Client: My target is a HEAT repeat protein from Exiguobacterium. The site is largely helical, with acidic residues among hydrophobic patches.

Target: MDNSKDLIELVLDVTASDAERDDAAIDLGFVSNDPSIQTALLTIANDKHTDEMIRASCGESLAQIWMKNNEFDLNNLSRLRGIAHVEALECFERENSDE

Starting antibody Fv: VH: QVQLVQSGAEVKKPGSSVKVSCKASGGSFSSIIISWVRQAPGQGLEYLGWILINYGSPKYNEKFKGRVTITADKSTSTAYMELSSLRSEDTAVYYCARDIRRSRGYGVMLYWGQGTMVTVSS VL: DVVMTQSPLSLPVTLGQPASISCRSSQSLLGLAGNNYLYWFQQRPGQSPRRLIYKASNRDSGVPDRFSGSGSGTDFTLKISRVEAEDVGVYYCMQSLSSPYTFGQGTKLEIK

Folding the sequences together gives this model.
């Protein structure tokens, strides 16, 4: 289970390249539920010093996790700002428009 | 079935501006990232910048800062690239390309538009 | 900016023979997790670029298995095991590790 721990460490590592951090942010949306994953994604999603591409990926990954866990609601969505909020909402709307 | 359809060829005079459109269809609209790349005749590919259509916040190659403006219209899933103060060396084919973000980072510039020839000539 | 340098720039090949294209980056493209952020594109005459290889060695869907990518760090290679007539065009490497994304100069493959 160290895959999620390594991905968390990578997304949080400001010395890593934007490409690697973005990959980690995306991959964390597909990993098994672990509260530490959501904490890391929320931290980066709202960090205005992090590249917008990475923040967008964090928002999408959080939306995937919340939907998988039946946790997507206004309370969780309100924890996001800016591009991460936009992408999380768009992810939810896309997945639920097919219903 | 992802498609990127660009606006038609343009002939422009030095000092003017050009605005090229790129309409995305198929696939997910909420994750549309459009990159812009140009190719001068007989030359290689040059990256200009990108935009997330749903957010509208562009990012530029610093080489073109001040002359390139990238915008988007979310309602039509269309990105635009405008290049101002045109010079003869801006004569090129301008391409849009699309990333597929939810493909776990595999989607960098996977789909390309047909290209738009911009000729700058006096 | 990361400079990408291809060789050769012109590559005449006899049909059915192998071809090899080199790409060198001015800095390592190897990330901390072991991925190489290097991509290969093919541009046939009169067409838009088409991606062939992502992350140095992974062939895209629909790309013939005669194409392969290899290398790590600063040195990368695209190989075509047996060149076919439809392989004529210009081949570009690109790096995505560092902004802005940068391309090599291109290698023009021709049938002699």
């Amino acid at each position: 289970m160290d895959n999620s721990k390594d991905l968390i460490e990578l997304v949080l590592d400001v010395t890593a390249s934007d490409a690697e951090r973005d990959d980690a942010a995306i991959d964390l949306g597909f990993v098994s539920n672990d509260p530490s994953i959501q904490t890391a994604l929320l931290t980066i999603a709202n960090d205005k010093h992090t590249d917008e591409m990475i923040r967008a990926s964090c928002g999408e990954s959080l939306a995937q996790i919340w939907m998988k866990n039946n946790e997507f609601d206004l309370n969780n969505l309100s924890r996001l700002r800016g591009i991460a909020h936009v992408e999380a909402l768009e992810c939810f709307e896309r997945e639920n428009s097919d219903e | 079935q992802v498609q990127l359809v660009q606006s038609g060829a343009e002939v422009k005079k030095p000092g003017s501006s050009v605005k090229v459109s790129c309409k995305a269809s198929g696939g997910s609209f909420s994750s549309i990232i459009i990159s812009w790349v140009r190719q001068a005749p007989g030359q290689g590919l040059e990256y200009l910048g990108w935009i997330l259509i749903n957010y509208g916040s562009p990012k530029y190659n610093e080489k073109f800062k001040g002359r390139v403006t990238i915008t988007a219209d979310k309602s039509t899933s269309t990105a635009y690239m405008e290049l101002s103060s045109l010079r003869s060396e801006d004569t090129a084919v301008y391409y849009c390309a699309r990333d597929i973000r939810r493909s776990r980072g595999y989607g960098v510039m996977l789909y390309w538009g047909q290209g738009t020839m911009v000729t700058v000539s006096s | 900016d990361v400079v990408m340098t291809q060789s050769p720039l012109s590559l005449p090949v006899t049909l059915g023979q192998p071809a090899s294209i080199s790409c060198r980056s001015s800095q390592s493209l190897l990330g901390l997790a072991g991925n190489n952020y290097l991509y290969w594109f093919q541009q046939r005459p009169g067409q838009s670029p088409r991606r062939l290889i992502y992350k140095a060695s992974n062939r895209d869907s629909g790309v013939p298995d005669r194409f392969s990518g290899s290398g790590s760090g600063t040195d990368f290679t695209l190989k075509i095991s047996r060149v076919e007539a439809e392989d004529v065009g210009v081949y570009y490497c690109m790096q995505s590790l560092s902004s802005p994304y940068t391309f090599g100069q291109g290698t023009k493959l021709e049938i002699k």

Consultant: All structures and outcomes here are computed, not measured. Numbering is sequential along each chain. HC and LC mark the antibody's heavy and light chains; unmarked residues are the target's. The baseline is the best design so far.

Client: HC Tyr55, in CDR-H2, rests against Gly82, Ile83 and Val86. Would HC p.Tyr55Asn hurt binding?

Consultant: No real effect is predicted, so the baseline stays. Asparagine keeps only Ile83, but new hydrogen bonds from HC Asn54 to Glu87 and Glu90 may compensate.

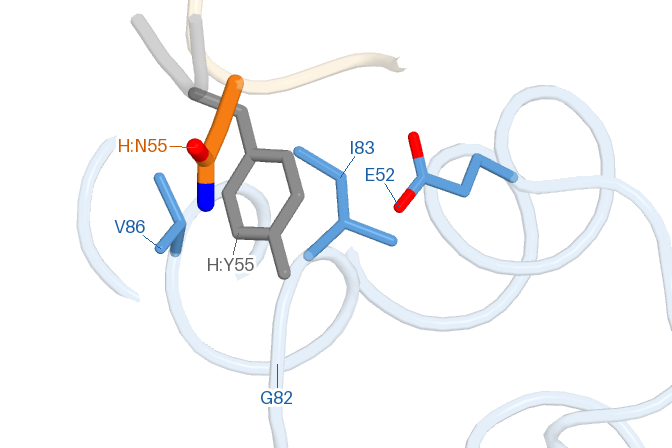
HC p.Tyr55Asn near Gly82, Ile83 and Val86, with the old side chain gray, the new orange and target residues blue. Each close-up shows one of several predicted models, with close polar atoms joined by dashes; the text counts only contacts that most of the models share.

Client: HC Arg102, in CDR-H3, lies against the like-charged Arg94. Would HC p.Arg102Phe disrupt binding?

Consultant: No, modelled binding looks undisturbed. Phenylalanine meets Phe30 instead, while HC Ser30 loses its hydrogen bond to Arg94, perhaps an even trade. The change isn't kept.

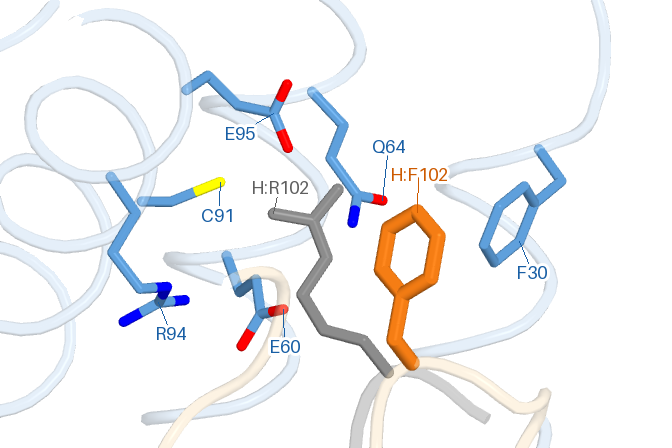
HC p.Arg102Phe with Phe30 and Arg94.

Client: HC Ser57 hydrogen-bonds to Glu52, HC Arg104 meets Asp27 and Phe30, and LC Tyr37 covers Ala19 and Glu20 while hydrogen-bonding to Asp23. Do HC p.Ser57Gly, HC p.Arg104Ser and LC p.Tyr37Ala make a stronger partner?

Consultant: No, a far weaker one is predicted. No reliable pose emerges; shortening three contacting side chains plausibly removes too much.

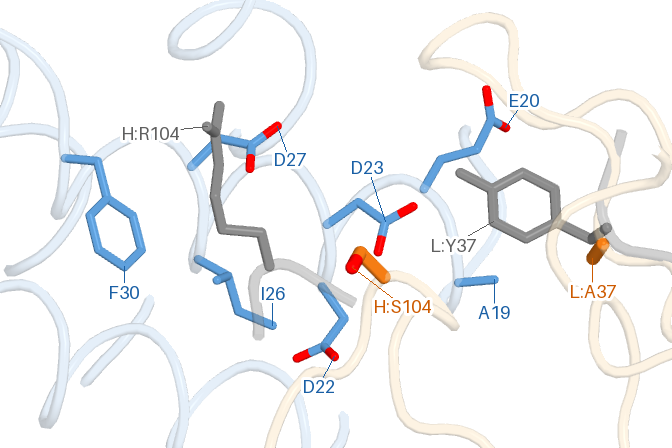
HC p.Arg104Ser and LC p.Tyr37Ala, overlaid on the earlier pose, near Asp23 and Asp27.

Client: LC Leu32, in CDR-L1, hydrogen-bonds to Glu20 through its backbone. Weaker or stronger with LC p.Leu32Arg?

Consultant: Stronger in the prediction, making this the baseline. Arginine keeps that bond, touches Ala16, hydrogen-bonds to Thr15 and forms a salt bridge with Asp13. That apparently outweighs HC Arg104 losing its bridge to Asp27.

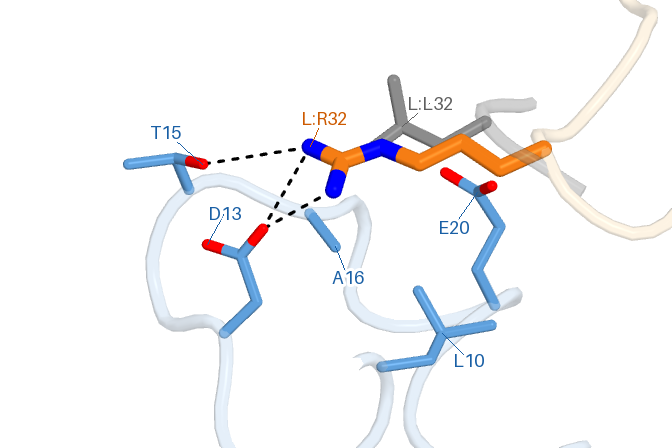
LC p.Leu32Arg with Asp13, Thr15 and Ala16.

Client: Would replacing that arginine hurt, using LC p.Arg32Ile with HC p.Ile100Gly and HC p.Tyr106Ile? Neither CDR-H3 residue makes steady contact.

Consultant: Yes, it's predicted to hurt. The Asp13 and Thr15 links vanish, a likely cause, though the HC changes, still without contacts, could alter their loop's shape.

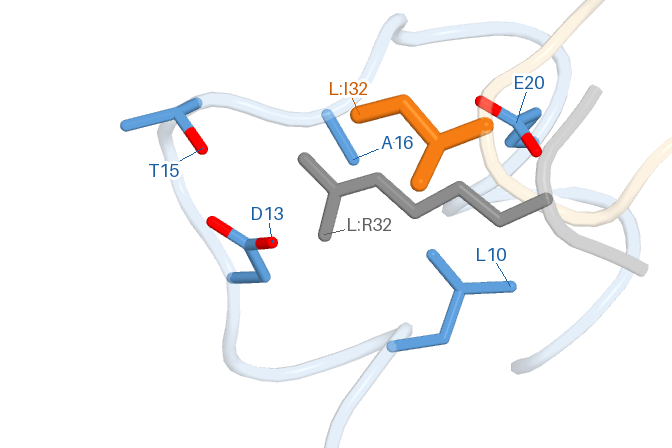
LC p.Arg32Ile with Asp13 and Ala16.

Client: HC Ser31 hydrogen-bonds to Glu87, HC Arg104 touches Phe30, and LC Tyr37 still holds Asp23. Would HC p.Ser31Asn, HC p.Arg104Tyr and LC p.Tyr37Lys disrupt binding?

Consultant: Yes, severe disruption is predicted. Without a trustworthy pose, contacts can't tell us which change is responsible.

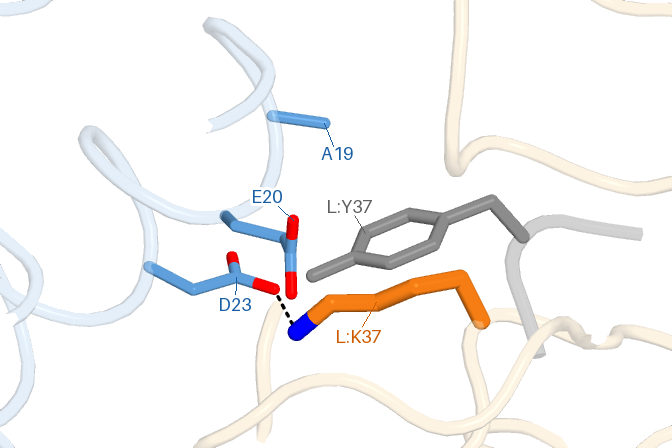
LC p.Tyr37Lys with Ala19, Glu20 and Asp23.

Client: HC Leu52, in CDR-H2, grazes Glu52, Met53 and Ile83. Does HC p.Leu52Tyr give a stronger partner?

Consultant: No, an equivalent one is expected, so it isn't kept. The ring settles against Ala56 and Ile83, perhaps offset by LC Arg32 losing its Thr15 bond.

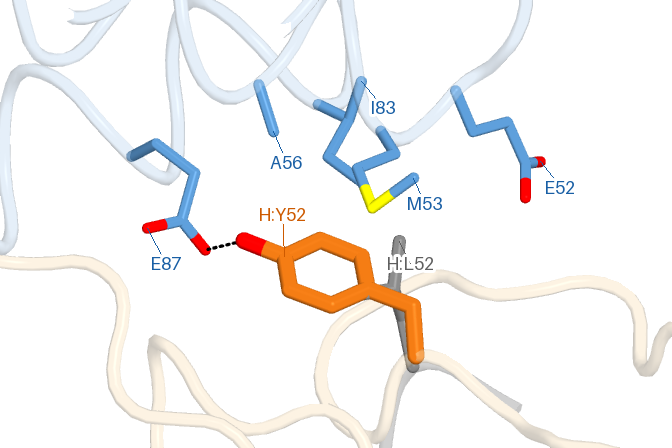
HC p.Leu52Tyr with Ala56 and Ile83.

Client: LC Ala33, in CDR-L1, only brushes Glu20. Weaker or stronger with LC p.Ala33Leu?

Consultant: Stronger, as modelled, and it becomes the baseline. Leucine reaches Leu10, probably burying hydrophobic surface that alanine is too short to cover.

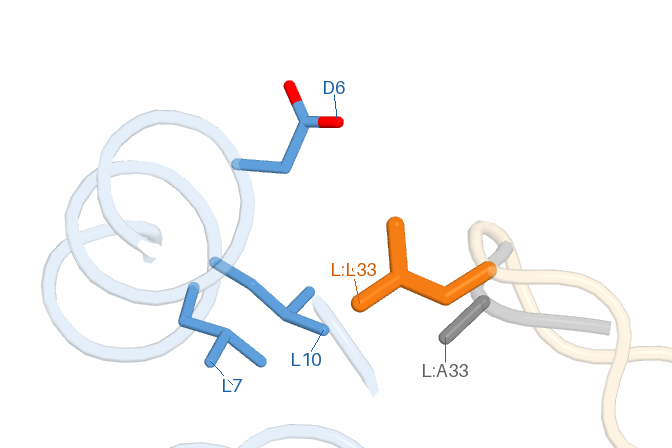
LC p.Ala33Leu with Leu7 and Leu10.

Client: HC Leu52 makes glancing contacts, HC Tyr55 covers Gly82, Ile83 and Val86, and LC Ser98 in CDR-L3 has no steady partner. Would HC p.Leu52Tyr, HC p.Tyr55Ser and LC p.Ser98Glu hurt?

Consultant: No, they're predicted to help, and all three carry forward. HC Tyr52 lies against Met53 and Ile83 and hydrogen-bonds to Glu87, HC Ser55 bonds to Glu52, and LC Glu98 skims Ser17. HC Arg101 gains a bridge to Glu87. The tyrosine alone was neutral earlier, so the smaller serine may give it room, but no change can claim the credit.

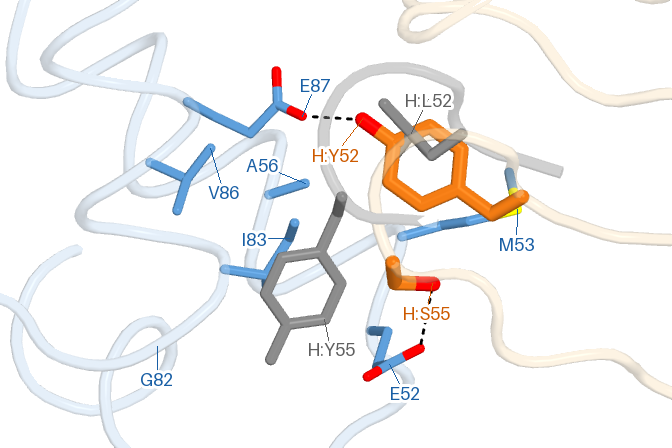
HC p.Leu52Tyr and HC p.Tyr55Ser with Glu52, Met53, Ile83 and Glu87.

Client: LC Leu33 now contacts Leu7, Leu10 and Asp23. Would reverting it, LC p.Leu33Ala, disrupt binding?

Consultant: Yes, computed binding weakens, so leucine stays. Alanine hardly reaches Leu10, supporting the hydrophobic explanation.

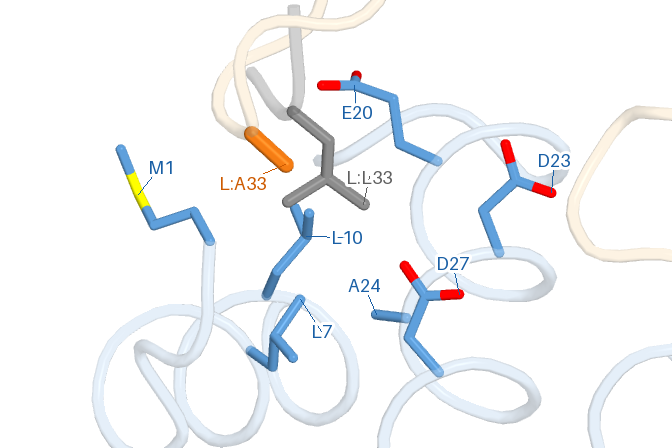
LC p.Leu33Ala with Leu7, Leu10 and Asp23.

Client: Do HC p.Ser55Gly, LC p.Leu33Tyr and LC p.Glu98His make a stronger partner? The old residues meet Glu52, the leucine patch and, faintly, Ser17, respectively.

Consultant: No, a much weaker one is predicted. The pose shifts, glycine loses the Glu52 bond, histidine finds no partner, and tyrosine meets Asp6 and Leu10. The ring may be too bulky, though this design doesn't isolate it.

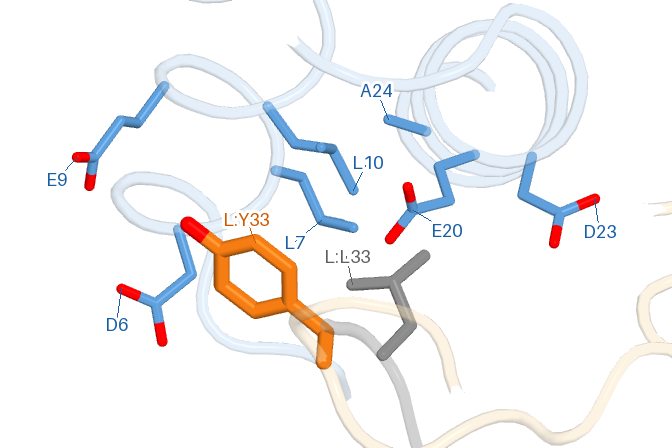
LC p.Leu33Tyr with Asp6, Leu7 and Leu10.

Client: HC Lys59, in CDR-H2, forms salt bridges with Asp18 and Asp51. Weaker or stronger with HC p.Lys59Thr?

Consultant: Neither, by prediction, so lysine remains. Both bridges disappear; perhaps they only just repay the cost of shedding water from the charges.

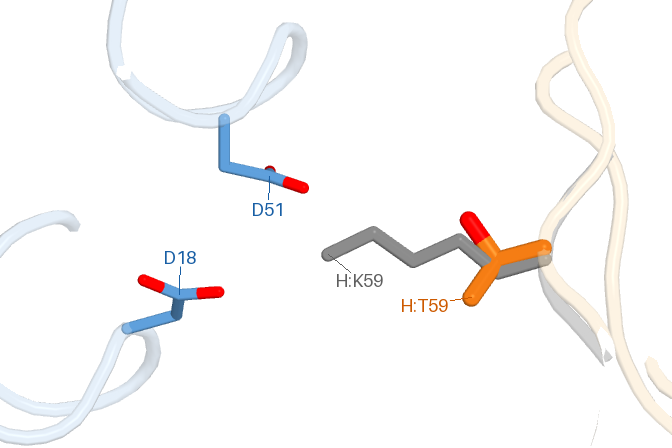
HC p.Lys59Thr with Asp18 and Asp51.

Client: HC Arg102 now pairs with Glu60, touches Ile26 and hydrogen-bonds to the target's Ser57, Ser61 and Gln64. LC Gly31 grazes Glu20, and LC Leu97 contacts Ser17 and Glu20. Would HC p.Arg102Val, LC p.Gly31Asn and LC p.Leu97Gln hurt?

Consultant: Yes, they're predicted to hurt badly. Valine has no lasting contact, glutamine very little, and HC Arg104 loses Asp23 and Ile26, though asparagine meets Glu20. Losing HC Arg102's network probably contributes; that network was absent when phenylalanine was tolerated there.

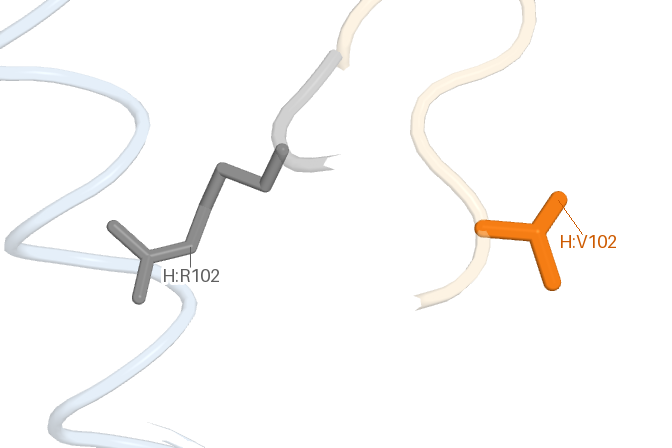
HC p.Arg102Val, with the old binder overlaid on the new pose and no target residue close enough to draw.

Client: HC Ser57 bonds to Glu52, LC Leu33 covers Leu7 and Leu10, and LC Tyr37 bonds to Asp23. Would HC p.Ser57Glu, LC p.Leu33Lys and LC p.Tyr37Arg disrupt binding?

Consultant: Yes, modelled binding drops. Lysine pairs with Asp27 and arginine with Asp23, but HC Arg101 loses its Glu60 bridge and HC Arg104 its Asp23 bridge. Glutamate also sits against the like-charged Glu52. The design seems merely to exchange bridges while sacrificing packing.

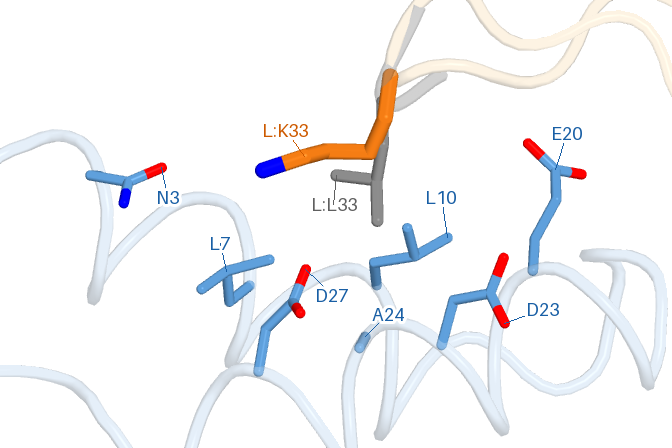
LC p.Leu33Lys with Leu7, Leu10 and Asp27.

Client: LC Tyr37, in CDR-L1, lies over Ala19 and Glu20 and bonds to Asp23. Does LC p.Tyr37Asn give a stronger partner?

Consultant: No, a far weaker one is expected. Asparagine scarcely reaches Asp23, and HC Arg104 loses its bridge there. Tyrosine probably supplies both packing and reach, consistent with every design replacing it faring worse.

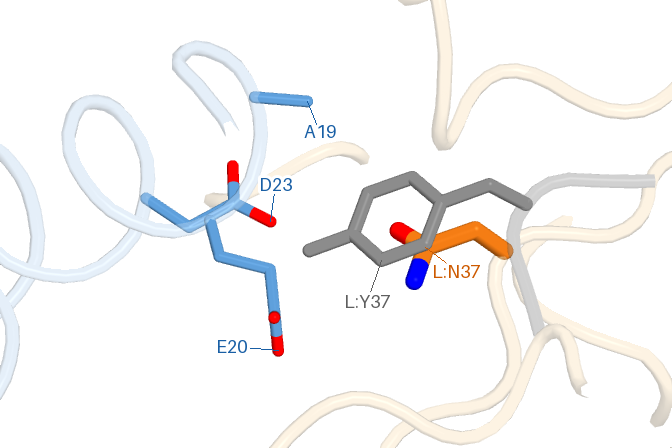
LC p.Tyr37Asn with Ala19, Glu20 and Asp23.

Client: LC Glu98 only skims Ser17. Weaker or stronger with LC p.Glu98Tyr?

Consultant: Neither, as computed, so glutamate stays. Tyrosine leans on Ser17, apparently a contact worth little.

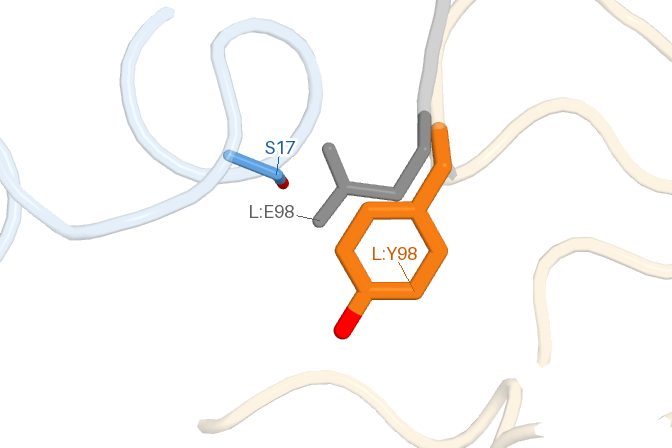
LC p.Glu98Tyr with Ser17.

Client: Which design ranks highest overall?

Consultant: The one carrying HC p.Leu52Tyr, HC p.Tyr55Ser, LC p.Leu32Arg, LC p.Ala33Leu and LC p.Ser98Glu. It is predicted to bind far better than the start, with a confidently modelled interface.

Its sequence: VH: QVQLVQSGAEVKKPGSSVKVSCKASGGSFSSIIISWVRQAPGQGLEYLGWIYINSGSPKYNEKFKGRVTITADKSTSTAYMELSSLRSEDTAVYYCARDIRRSRGYGVMLYWGQGTMVTVSS VL: DVVMTQSPLSLPVTLGQPASISCRSSQSLLGRLGNNYLYWFQQRPGQSPRRLIYKASNRDSGVPDRFSGSGSGTDFTLKISRVEAEDVGVYYCMQSLESPYTFGQGTKLEIK

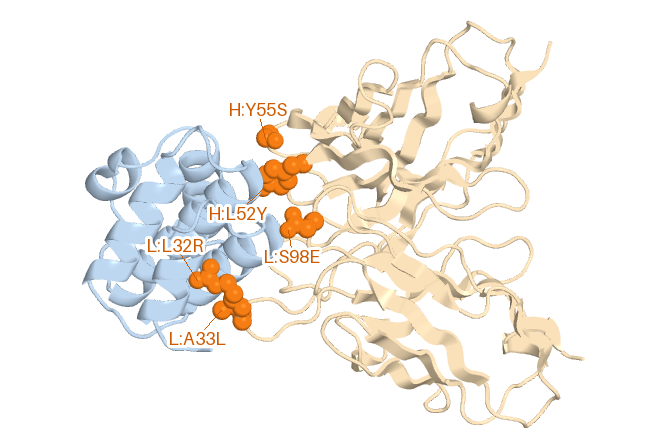
The whole final complex, with the target pale blue, the binder pale orange and side chains differing from the start as orange spheres.

Client: What does this target want from a binder?

Consultant: Single changes show the predictions favoring three CDR-L1 residues: LC Arg32 reaching Asp13, aliphatic LC Leu33 covering Leu7 and Leu10, and LC Tyr37 bonding to Asp23.

With less direct evidence, they favor HC Arg101, HC Arg102 and HC Arg104 facing the acidic Glu87, Glu60, Asp23 and Asp27. They also favor an aromatic HC Tyr52 over Met53 and Ile83, combined with small, polar HC Ser55 and HC Ser57 beside Glu52. HC Lys59 and LC Glu98 look more tolerant of change.

They disfavor shortening those CDR-L1 side chains, stripping arginines from an established network, and adding charges at the expense of packing.